# Changing a nanobody against Branchiostoma glutathione transferase

The target is glutathione transferase from Branchiostoma: MAPKYKLTYFDVRARAEPTRLLFAAAGVEYEDVRVQRQDWEALKPTTPMGQLPLLEVDGVTLCQSMSIARFVARETGMDGMTRLERAQADAFVDELEELVPKLAGLLVFTTDETEKEEKAKALDKMIAEKLGRCEKLSGSEGHLVGNSLLWCDLVFYNIAYNIEELYKAGTLQSYPKLAKVYDTVKANPRIAKWVAERPAGQFNI

The starting nanobody, numbered sequentially rather than by an antibody scheme: EVQLVESGGGLVQAGESLRLSCAASGSLTIYLEVGWYRQPPGKQREGVAAIYPFGLIKYAESVKGRFAISKANAKNTVYLQMNSLRPEDTAVYYCKVWGRMQNYWGQGTQVTVSS

The two are predicted to dock like this:
Amino acid sequence: MAPKYKLTYFDVRARAEPTRLLFAAAGVEYEDVRVQRQDWEALKPTTPMGQLPLLEVDGVTLCQSMSIARFVARETGMDGMTRLERAQADAFVDELEELVPKLAGLLVFTTDETEKEEKAKALDKMIAEKLGRCEKLSGSEGHLVGNSLLWCDLVFYNIAYNIEELYKAGTLQSYPKLAKVYDTVKANPRIAKWVAERPAGQFNI
Amino acid sequence: EVQLVESGGGLVQAGESLRLSCAASGSLTIYLEVGWYRQPPGKQREGVAAIYPFGLIKYAESVKGRFAISKANAKNTVYLQMNSLRPEDTAVYYCKVWGRMQNYWGQGTQVTVSS
Repeated sequence: MAPKYKLTYFDVRARAEPTRLLFAAAGVEYEDVRVQRQDWEALKPTTPMGQLPLLEVDGVTLCQSMSIARFVARETGMDGMTRLERAQADAFVDELEELVPKLAGLLVFTTDETEKEEKAKALDKMIAEKLGRCEKLSGSEGHLVGNSLLWCDLVFYNIAYNIEELYKAGTLQSYPKLAKVYDTVKANPRIAKWVAERPAGQFNI
Repeated sequence: EVQLVESGGGLVQAGESLRLSCAASGSLTIYLEVGWYRQPPGKQREGVAAIYPFGLIKYAESVKGRFAISKANAKNTVYLQMNSLRPEDTAVYYCKVWGRMQNYWGQGTQVTVSS
């Protein structure tokens, strides 16, 4: 019997990984479809917005990576325990997601060494400002919001993982509450299993 | 810290082919640029070919259509297939990877193309 959810993306973490982490944390099975570059040219015209990721559920195709993630968070009960916690979780996600295009722009799309240096200075400032704000607002017991694992914790974990592993290791040392959120997500048995077993892909990004 | 070891260089005649290999001491998937550079005699090191995320491959104009770069993640190896070699392709060829804001270079392998 096919799983209820079918997630389609490239063979990398990138914009699909928040949704994959949500499915893993919830213990929800899904079809993790990974498109190769040579297959994308034929697939692209058939997609609603000419982009990936896509989530198929109940005969409907959903687009836009963070809309998909928010939908799955709601489906799995990880969007927030109350209406105000949901709003707070959304605010963390919105704040942190502003880092994603800057990280990608530097790490994936910049090849010039001088440009890399300039972008790194700007990115360091942005990381310090955003993580500093998130540190002040974060809960102190391993969750950004409330007392339960929510999708904002997973979005944070994914961004922080990329900063630590692909950019500058040790960044979280300056943010003790955020470091505790990171460690709490990392220690989650379903997340740990997924991270250990997930495909390496063409690039670990 | 990754170590990169090039092999497959040598002396060949113009028009012939060579395949260079670069063996990495660890996984290549953690690097966001994997490529080949060369340093011709008496000249600065120049880019030859590179693989970037999402299947983007770039070649120097002088080698387009003749050289092909590839990566075998299962073998932690980068290849450069060099066809229709010309005397001006004579150079020391270096493997390079970039990740965590750092470049890592191999020791290089000599390619000499005689007319």

Every structure and binding outcome here comes from computation, not from experiment.

## p.Ile30Leu, p.Tyr52Pro and p.Phe54Ala

The variant with p.Ile30Leu, p.Tyr52Pro and p.Phe54Ala is predicted to bind worse than the template, the best design so far. In the template, CDR1's Ile30 only grazes the target, while in CDR2, Tyr52 rests on target Thr111 and Phe54 on target Phe10, Val12 and Val108. Removing both rings may cost that packing, but the candidate has no reliable pose to inspect.

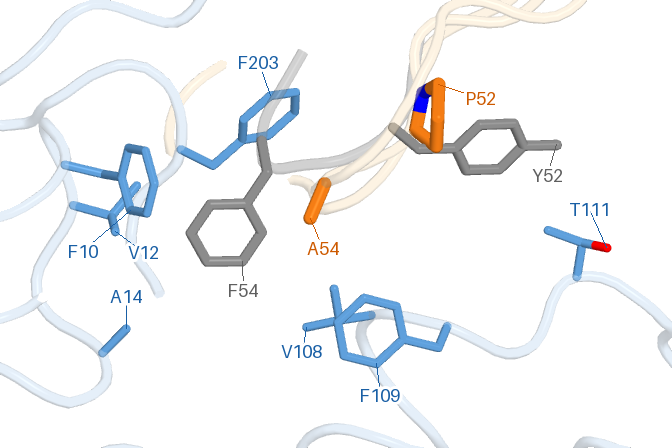
Changes p.Phe54Ala and p.Tyr52Pro, overlaid on the template's pose near target Phe10, Val108 and Thr111, with old side chains gray, new ones orange and target residues blue. Each close-up shows one of several predicted models, with close polar atoms joined by dashes; the description keeps to bonds found in a majority of the models.

## p.Leu32Ser and p.Tyr52Lys

With p.Leu32Ser and p.Tyr52Lys, the binder is a weaker predicted hit. Leu32 normally meets the target's hydrophobic Leu107 and Ile205, a poor setting for a small polar serine, and lysine lacks the flat face of Tyr52. Either could matter, as the new pose is uncertain.

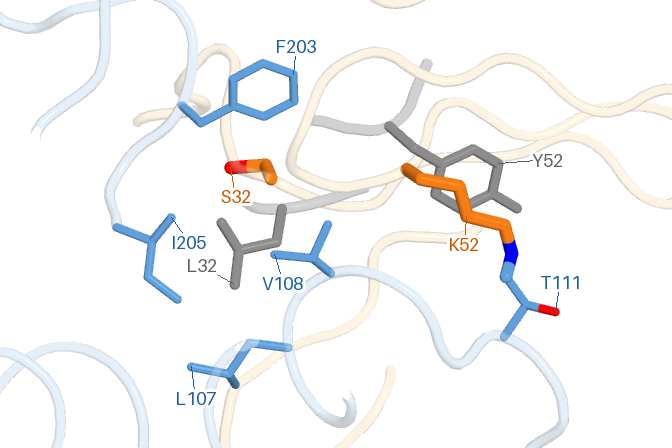
Changes p.Tyr52Lys and p.Leu32Ser near target Leu107, Thr111 and Ile205.

## p.Tyr31Thr and p.Leu32Tyr

The pair p.Tyr31Thr and p.Leu32Tyr is predicted to bind more loosely than the template. Tyr31 only brushes target Phe203, so suspicion falls on position 32, where tyrosine may fit less well than leucine. No dependable pose emerges to test this.

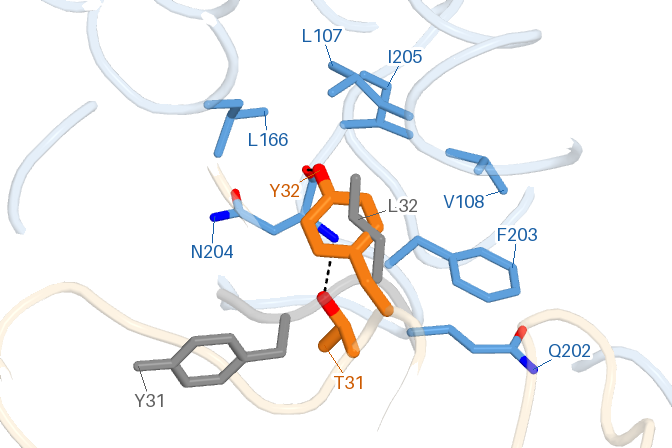
Changes p.Leu32Tyr and p.Tyr31Thr near target Leu107, Phe203 and Ile205.

## p.Thr29Ile, p.Glu33Trp and p.Asn103Lys

Together, p.Thr29Ile, p.Glu33Trp and p.Asn103Lys weaken predicted binding. The template's Thr29 touches target Phe203 and shares a backbone hydrogen bond with target Asn204. Glu33 forms a salt bridge with target Lys116, which tryptophan cannot do, and Asn103 hydrogen-bonds to target Glu113. The candidate cannot be placed reliably, so the cause stays open.

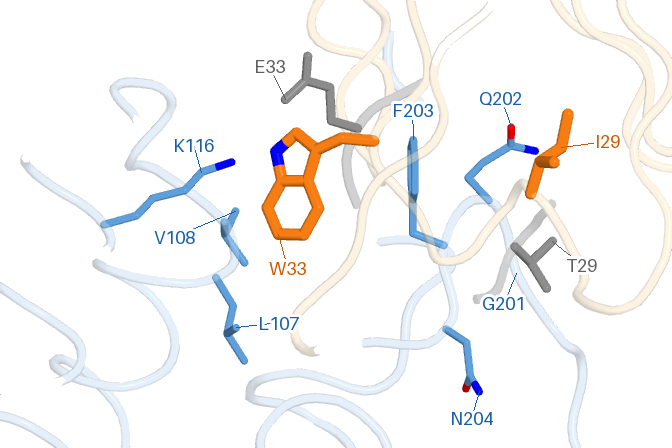
Changes p.Thr29Ile and p.Glu33Trp, overlaid on the template's pose near target Lys116, Phe203 and Asn204.

## p.Thr29Leu and p.Tyr52Arg

The p.Thr29Leu and p.Tyr52Arg variant is expected to bind worse. A larger side chain may sit badly beside target Phe203 and Asn204, and arginine replaces the ring against target Thr111 with a flexible, charged chain. Again, the pose is unresolved.

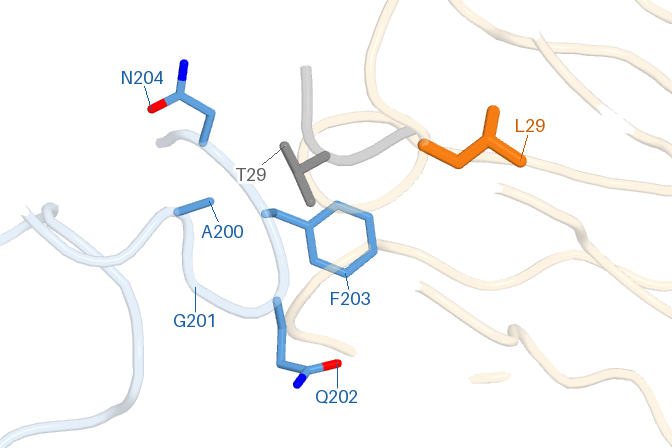
Change p.Thr29Leu, overlaid on the template's pose near target Phe203 and Asn204.

## p.Gly55Trp

The binder with p.Gly55Trp is a stronger predicted hit. Gly55 in CDR2 hardly reaches target Arg37, whereas tryptophan lies against target Phe10, Gln36 and Arg37. Its broad ring suits both aromatic neighbours and long polar side chains, and the added surface plausibly explains the gain. Binder Lys96 also picks up a salt bridge with target Glu113. This candidate becomes the template.

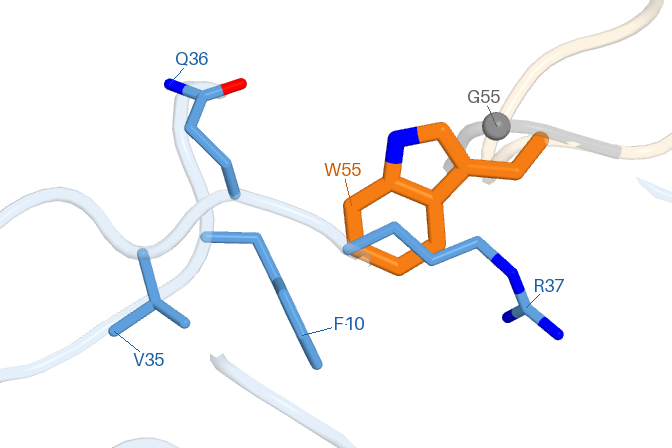
Change p.Gly55Trp near target Phe10, Gln36 and Arg37.

## p.Met101Val

The change p.Met101Val is predicted to loosen binding. Met101 in CDR3 spans target Leu106 and Tyr167, but the shorter valine reaches only Tyr167, suggesting that length matters. Farther off, binder Lys71 loses its hold on target Gln202 and Phe203.

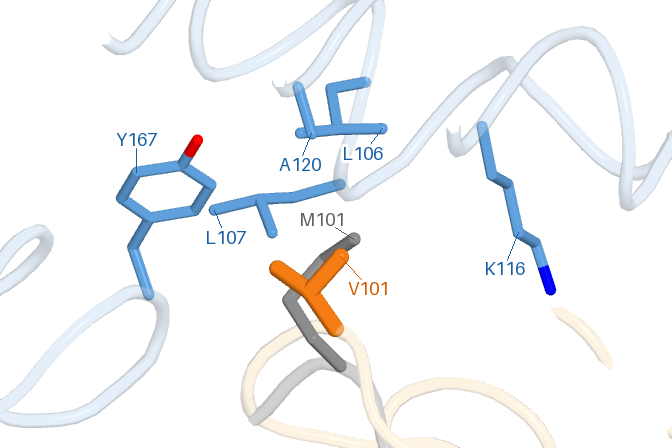
Change p.Met101Val near target Leu106 and Tyr167.

## p.Trp55Phe, p.Leu56Gln and p.Trp98Val

Combining p.Trp55Phe, p.Leu56Gln and p.Trp98Val makes predicted binding much weaker. Leu56 has no lasting target contact, but Trp55 covers the target's Phe10 patch, and Trp98 in CDR3 lies against target Leu107 and Lys116. Shrinking both tryptophans may strip too much surface, though no trustworthy pose confirms it.

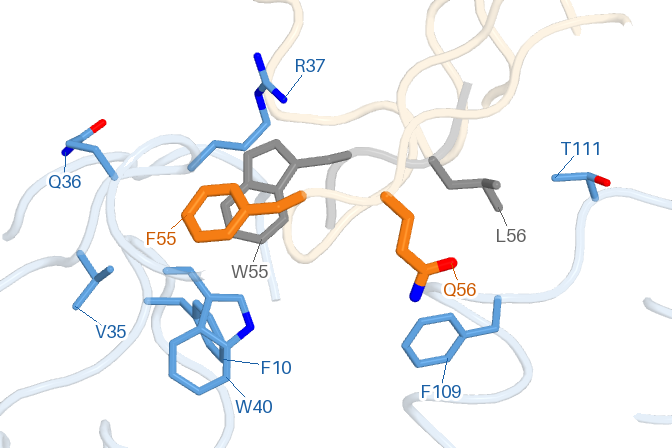
Changes p.Trp55Phe and p.Leu56Gln near target Phe10, Gln36 and Arg37.

## p.Phe54Gly and p.Gly99Arg

The variant with p.Phe54Gly and p.Gly99Arg is predicted to bind far better. Gly99 in CDR3 had no stable contact, while arginine forms a salt bridge with target Glu165 and a hydrogen bond to its backbone, a natural match for an acidic site.

Position 54 gives up its packing against target Phe10, Val12, Val108, Phe109 and Ile205. Its neighbour Trp55 trades target Gln36 for Gln202, so glycine may let the loop settle differently. Neither change is tested alone, and both enter the template.

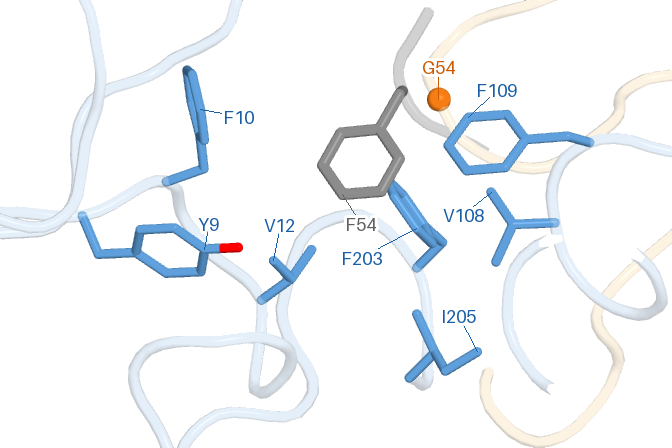
Change p.Phe54Gly near target Phe10, Val108, Phe109 and Ile205.

## p.Ile30Leu, p.Pro53Ala and p.Trp55Gly

With p.Ile30Leu, p.Pro53Ala and p.Trp55Gly, the binder is a stronger predicted hit. Leu30 settles against target Asn204, which isoleucine only skimmed. Ala53 keeps proline's contact with target Phe203 but not Val108, and Gly55 surrenders the contacts with target Arg37 and Gln202.

Meanwhile, binder Thr29 gains packing with target Phe203 and regains its backbone bond to Asn204, and binder Leu32 reaches target Leu166. A slimmer CDR2 may let CDR1 seat better, though the credit cannot be divided. All three changes are kept.

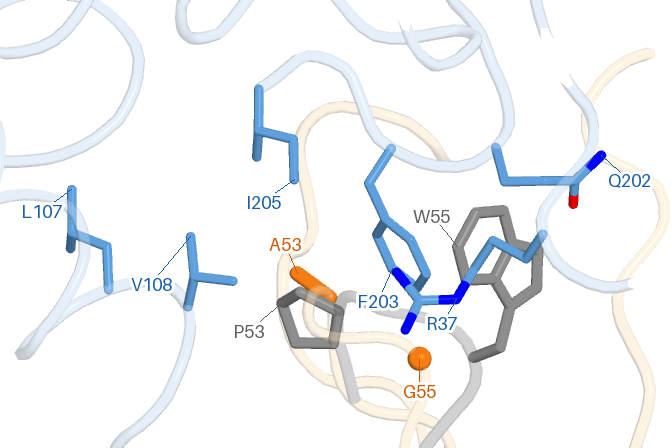
Changes p.Pro53Ala and p.Trp55Gly near target Arg37, Val108, Gln202 and Phe203.

## p.Leu32Asn and p.Gly54Phe

The pair p.Leu32Asn and p.Gly54Phe is expected to be far looser than the template. Asn32 hydrogen-bonds to the target backbone at Leu107 and Asn204, but abandons leucine's packing with target Leu107, Leu166, Phe203 and Ile205. Phe54 touches target Arg37, Val108, Phe109 and Phe203, yet lacks the backbone hydrogen bond that Gly54 makes with Val108. Binder Thr29 and Leu30 also lose contacts, so the new interactions apparently fail to repay the old.

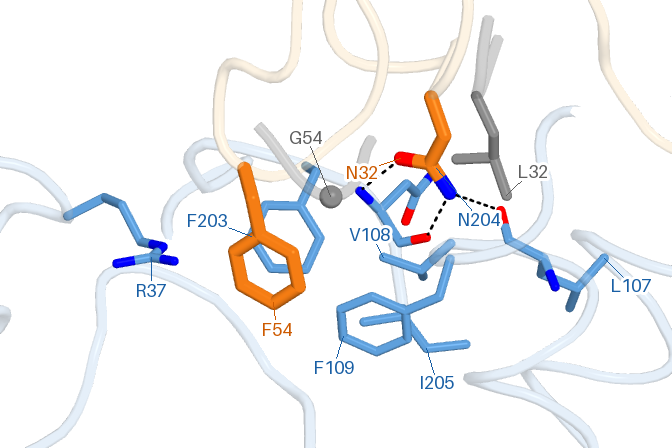
Changes p.Leu32Asn and p.Gly54Phe near target Leu107, Val108, Phe203 and Ile205.

## p.Tyr52Leu

On its own, p.Tyr52Leu makes predicted binding much weaker. Leucine still touches target Thr111, so the local contact does not explain the drop. However, binder Leu32 and Ala53 lose target Phe203, and Leu30 loses target Asn204. The tyrosine may help position both loops.

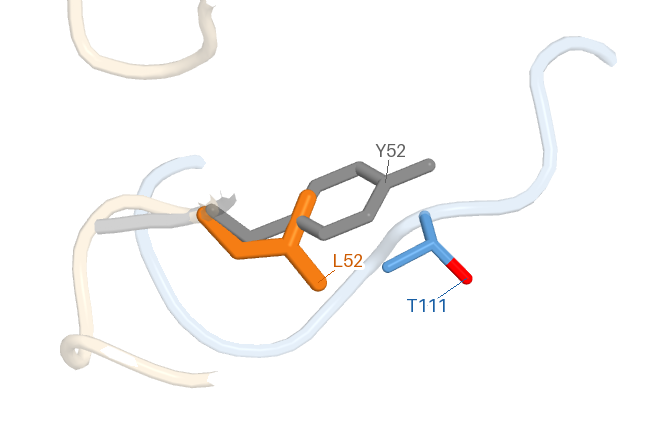
Change p.Tyr52Leu beside target Thr111.

## p.Tyr52Ser and p.Arg100Tyr

The p.Tyr52Ser and p.Arg100Tyr variant is expected to bind far worse. Arg100 in CDR3 forms a salt bridge with target Glu165, hydrogen-bonds to the backbone of Glu164 and Glu165, and lies along Leu166, Tyr167 and Ala169. Tyrosine cannot supply that charge, and serine removes the ring at 52. With no credible pose, either could be responsible.

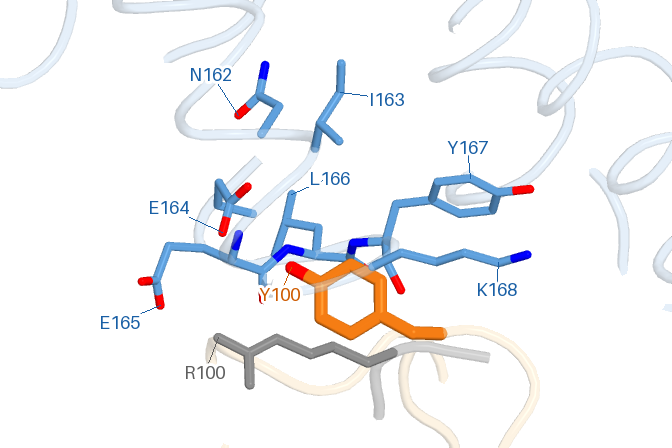
Change p.Arg100Tyr, overlaid on the template's pose near target Glu164, Glu165 and Tyr167.

## p.Tyr52Asp and p.Gly54Leu

The binder with p.Tyr52Asp and p.Gly54Leu is a much weaker predicted hit. Asp52 lets go of target Thr111. Leu54 meets target Val108, Phe109 and Phe203, and its backbone bonds to target Arg37 instead of Val108. CDR1's contacts shift too, with binder Leu28 and Tyr31 bonding to target Asn204 in place of Thr29, apparently a less favorable arrangement.

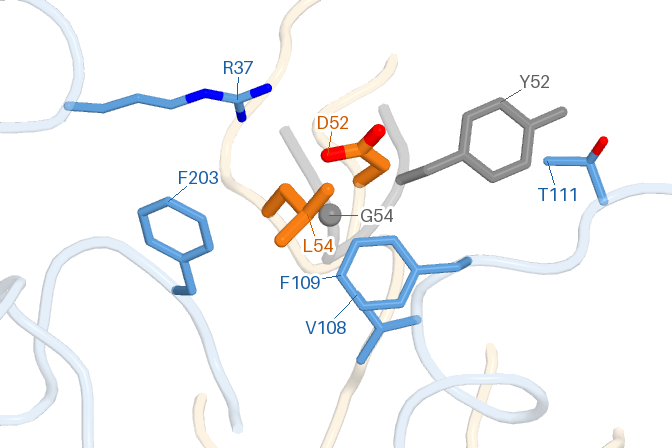
Changes p.Gly54Leu and p.Tyr52Asp near target Arg37, Val108 and Thr111.

## p.Tyr52Phe and p.Arg100Leu

The pair p.Tyr52Phe and p.Arg100Leu is predicted to bind far more loosely, and yields no convincing pose. Phenylalanine keeps the ring that faces target Thr111, while leucine removes the charge and side-chain hydrogen bonds aimed at target Glu164 and Glu165. The arginine looks the greater loss, but tyrosine's hydroxyl could matter too.

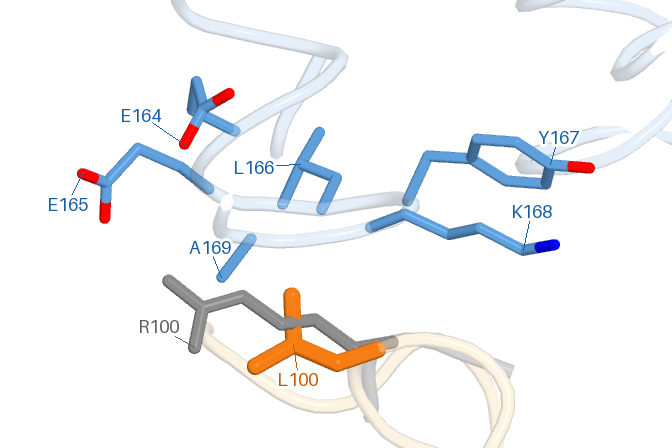
Change p.Arg100Leu, overlaid on the template's pose near target Glu164, Glu165 and Leu166.

## p.Leu32Trp and p.Trp98Asp

Together, p.Leu32Trp and p.Trp98Asp make predicted binding much weaker. Both original residues touch target Leu107. Tryptophan may overfill leucine's site, and aspartate offers little hydrophobic surface, even if its charge could suit target Lys116. The pose is too uncertain to say more.

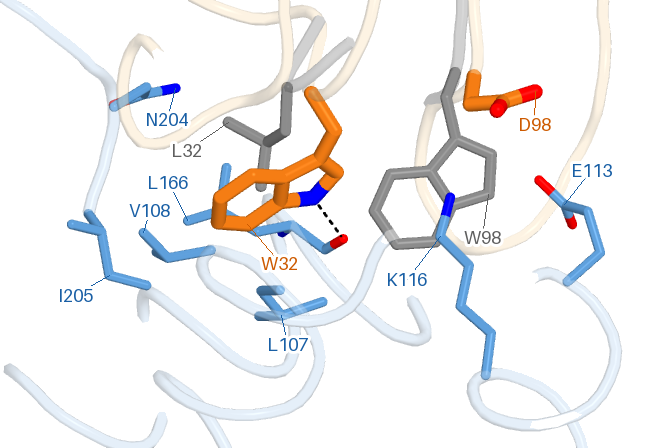
Changes p.Leu32Trp and p.Trp98Asp near target Leu107, Lys116 and Ile205.

## p.Leu30Trp

The p.Leu30Trp variant is predicted to bind about as well as the template. Tryptophan keeps the contact with target Asn204 and adds Tyr161, Glu165 and Leu166. But binder Arg99 loses its salt bridge with target Glu165, and Ile51 loses target Phe203. Gains and losses seem to cancel, and Leu30 stays.

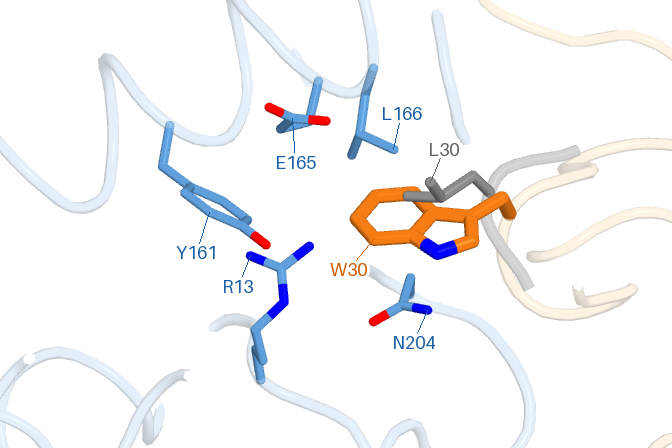
Change p.Leu30Trp near target Tyr161, Glu165, Leu166 and Asn204.

## p.Thr29Phe and p.Gly54Val

With p.Thr29Phe and p.Gly54Val, the binder is a far weaker predicted hit. Phe29 retains target Ala200 and Asn204 but loses Phe203. Val54 touches target Val108 and Phe203 without glycine's backbone bond, and binder Leu32 slips off target Phe203 and Ile205. Bulk at either position may keep the loops from seating closely.

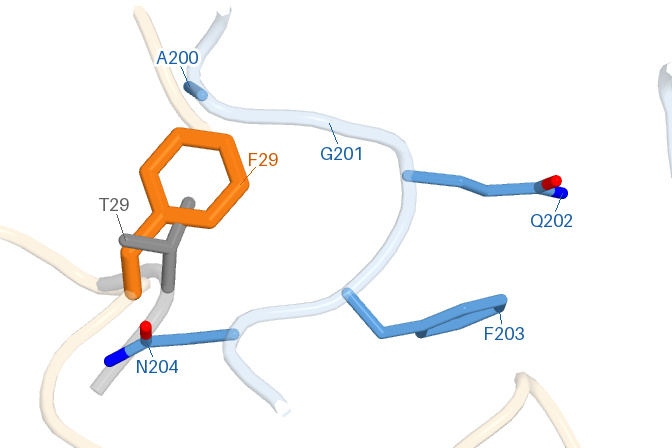
Change p.Thr29Phe near target Ala200, Phe203 and Asn204.

## What this target wants

The best design carries p.Ile30Leu, p.Pro53Ala, p.Phe54Gly and p.Gly99Arg, with position 55 back to glycine. It has a confidently modelled interface and is predicted to bind far better than the start.

Its sequence: EVQLVESGGGLVQAGESLRLSCAASGSLTLYLEVGWYRQPPGKQREGVAAIYAGGLIKYAESVKGRFAISKANAKNTVYLQMNSLRPEDTAVYYCKVWRRMQNYWGQGTQVTVSS

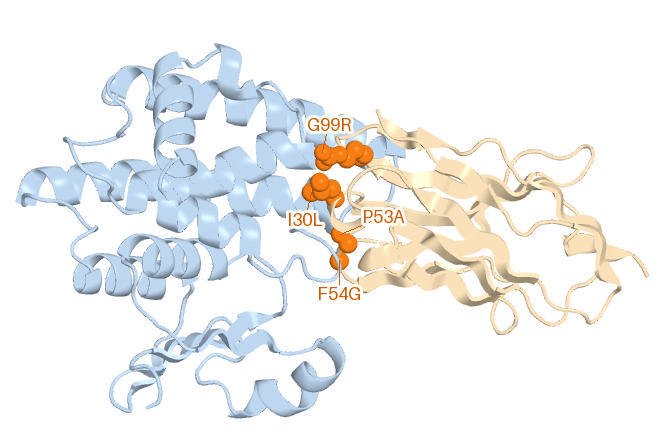
The final complex, with the target pale blue, the binder pale orange and side chains that differ from the start as orange spheres.

The predictions favor a medium hydrophobic side chain, leucine, at binder position 32, among target Leu107, Leu166, Phe203 and Ile205. Binder Thr29, Ile51, Ala53 and Lys71 also gather around target Phe203, and framework residues Lys71 and Asn73 bond to the backbone of target Gln202. Position 30 accepts leucine or tryptophan.

In CDR2, they favor tyrosine at 52, against target Thr111, followed by small residues, with Gly54 bonding to the backbone of target Val108. Tryptophan at 55 helps in the starting design but proves dispensable later.

In CDR3, they favor arginines at 99 and 100 facing target Glu165, a large aromatic at 98 against target Leu107 and Lys116, and a long hydrophobic side chain at 101 to span target Leu106 and Tyr167. CDR1's Glu33 complements target Lys116.

The predictions argue against replacing Tyr52 or shortening Met101, each tested alone. From combined changes only, they also discourage bulk at 29 or 54, polar or aromatic residues at 32, and removing Trp98 or Arg100.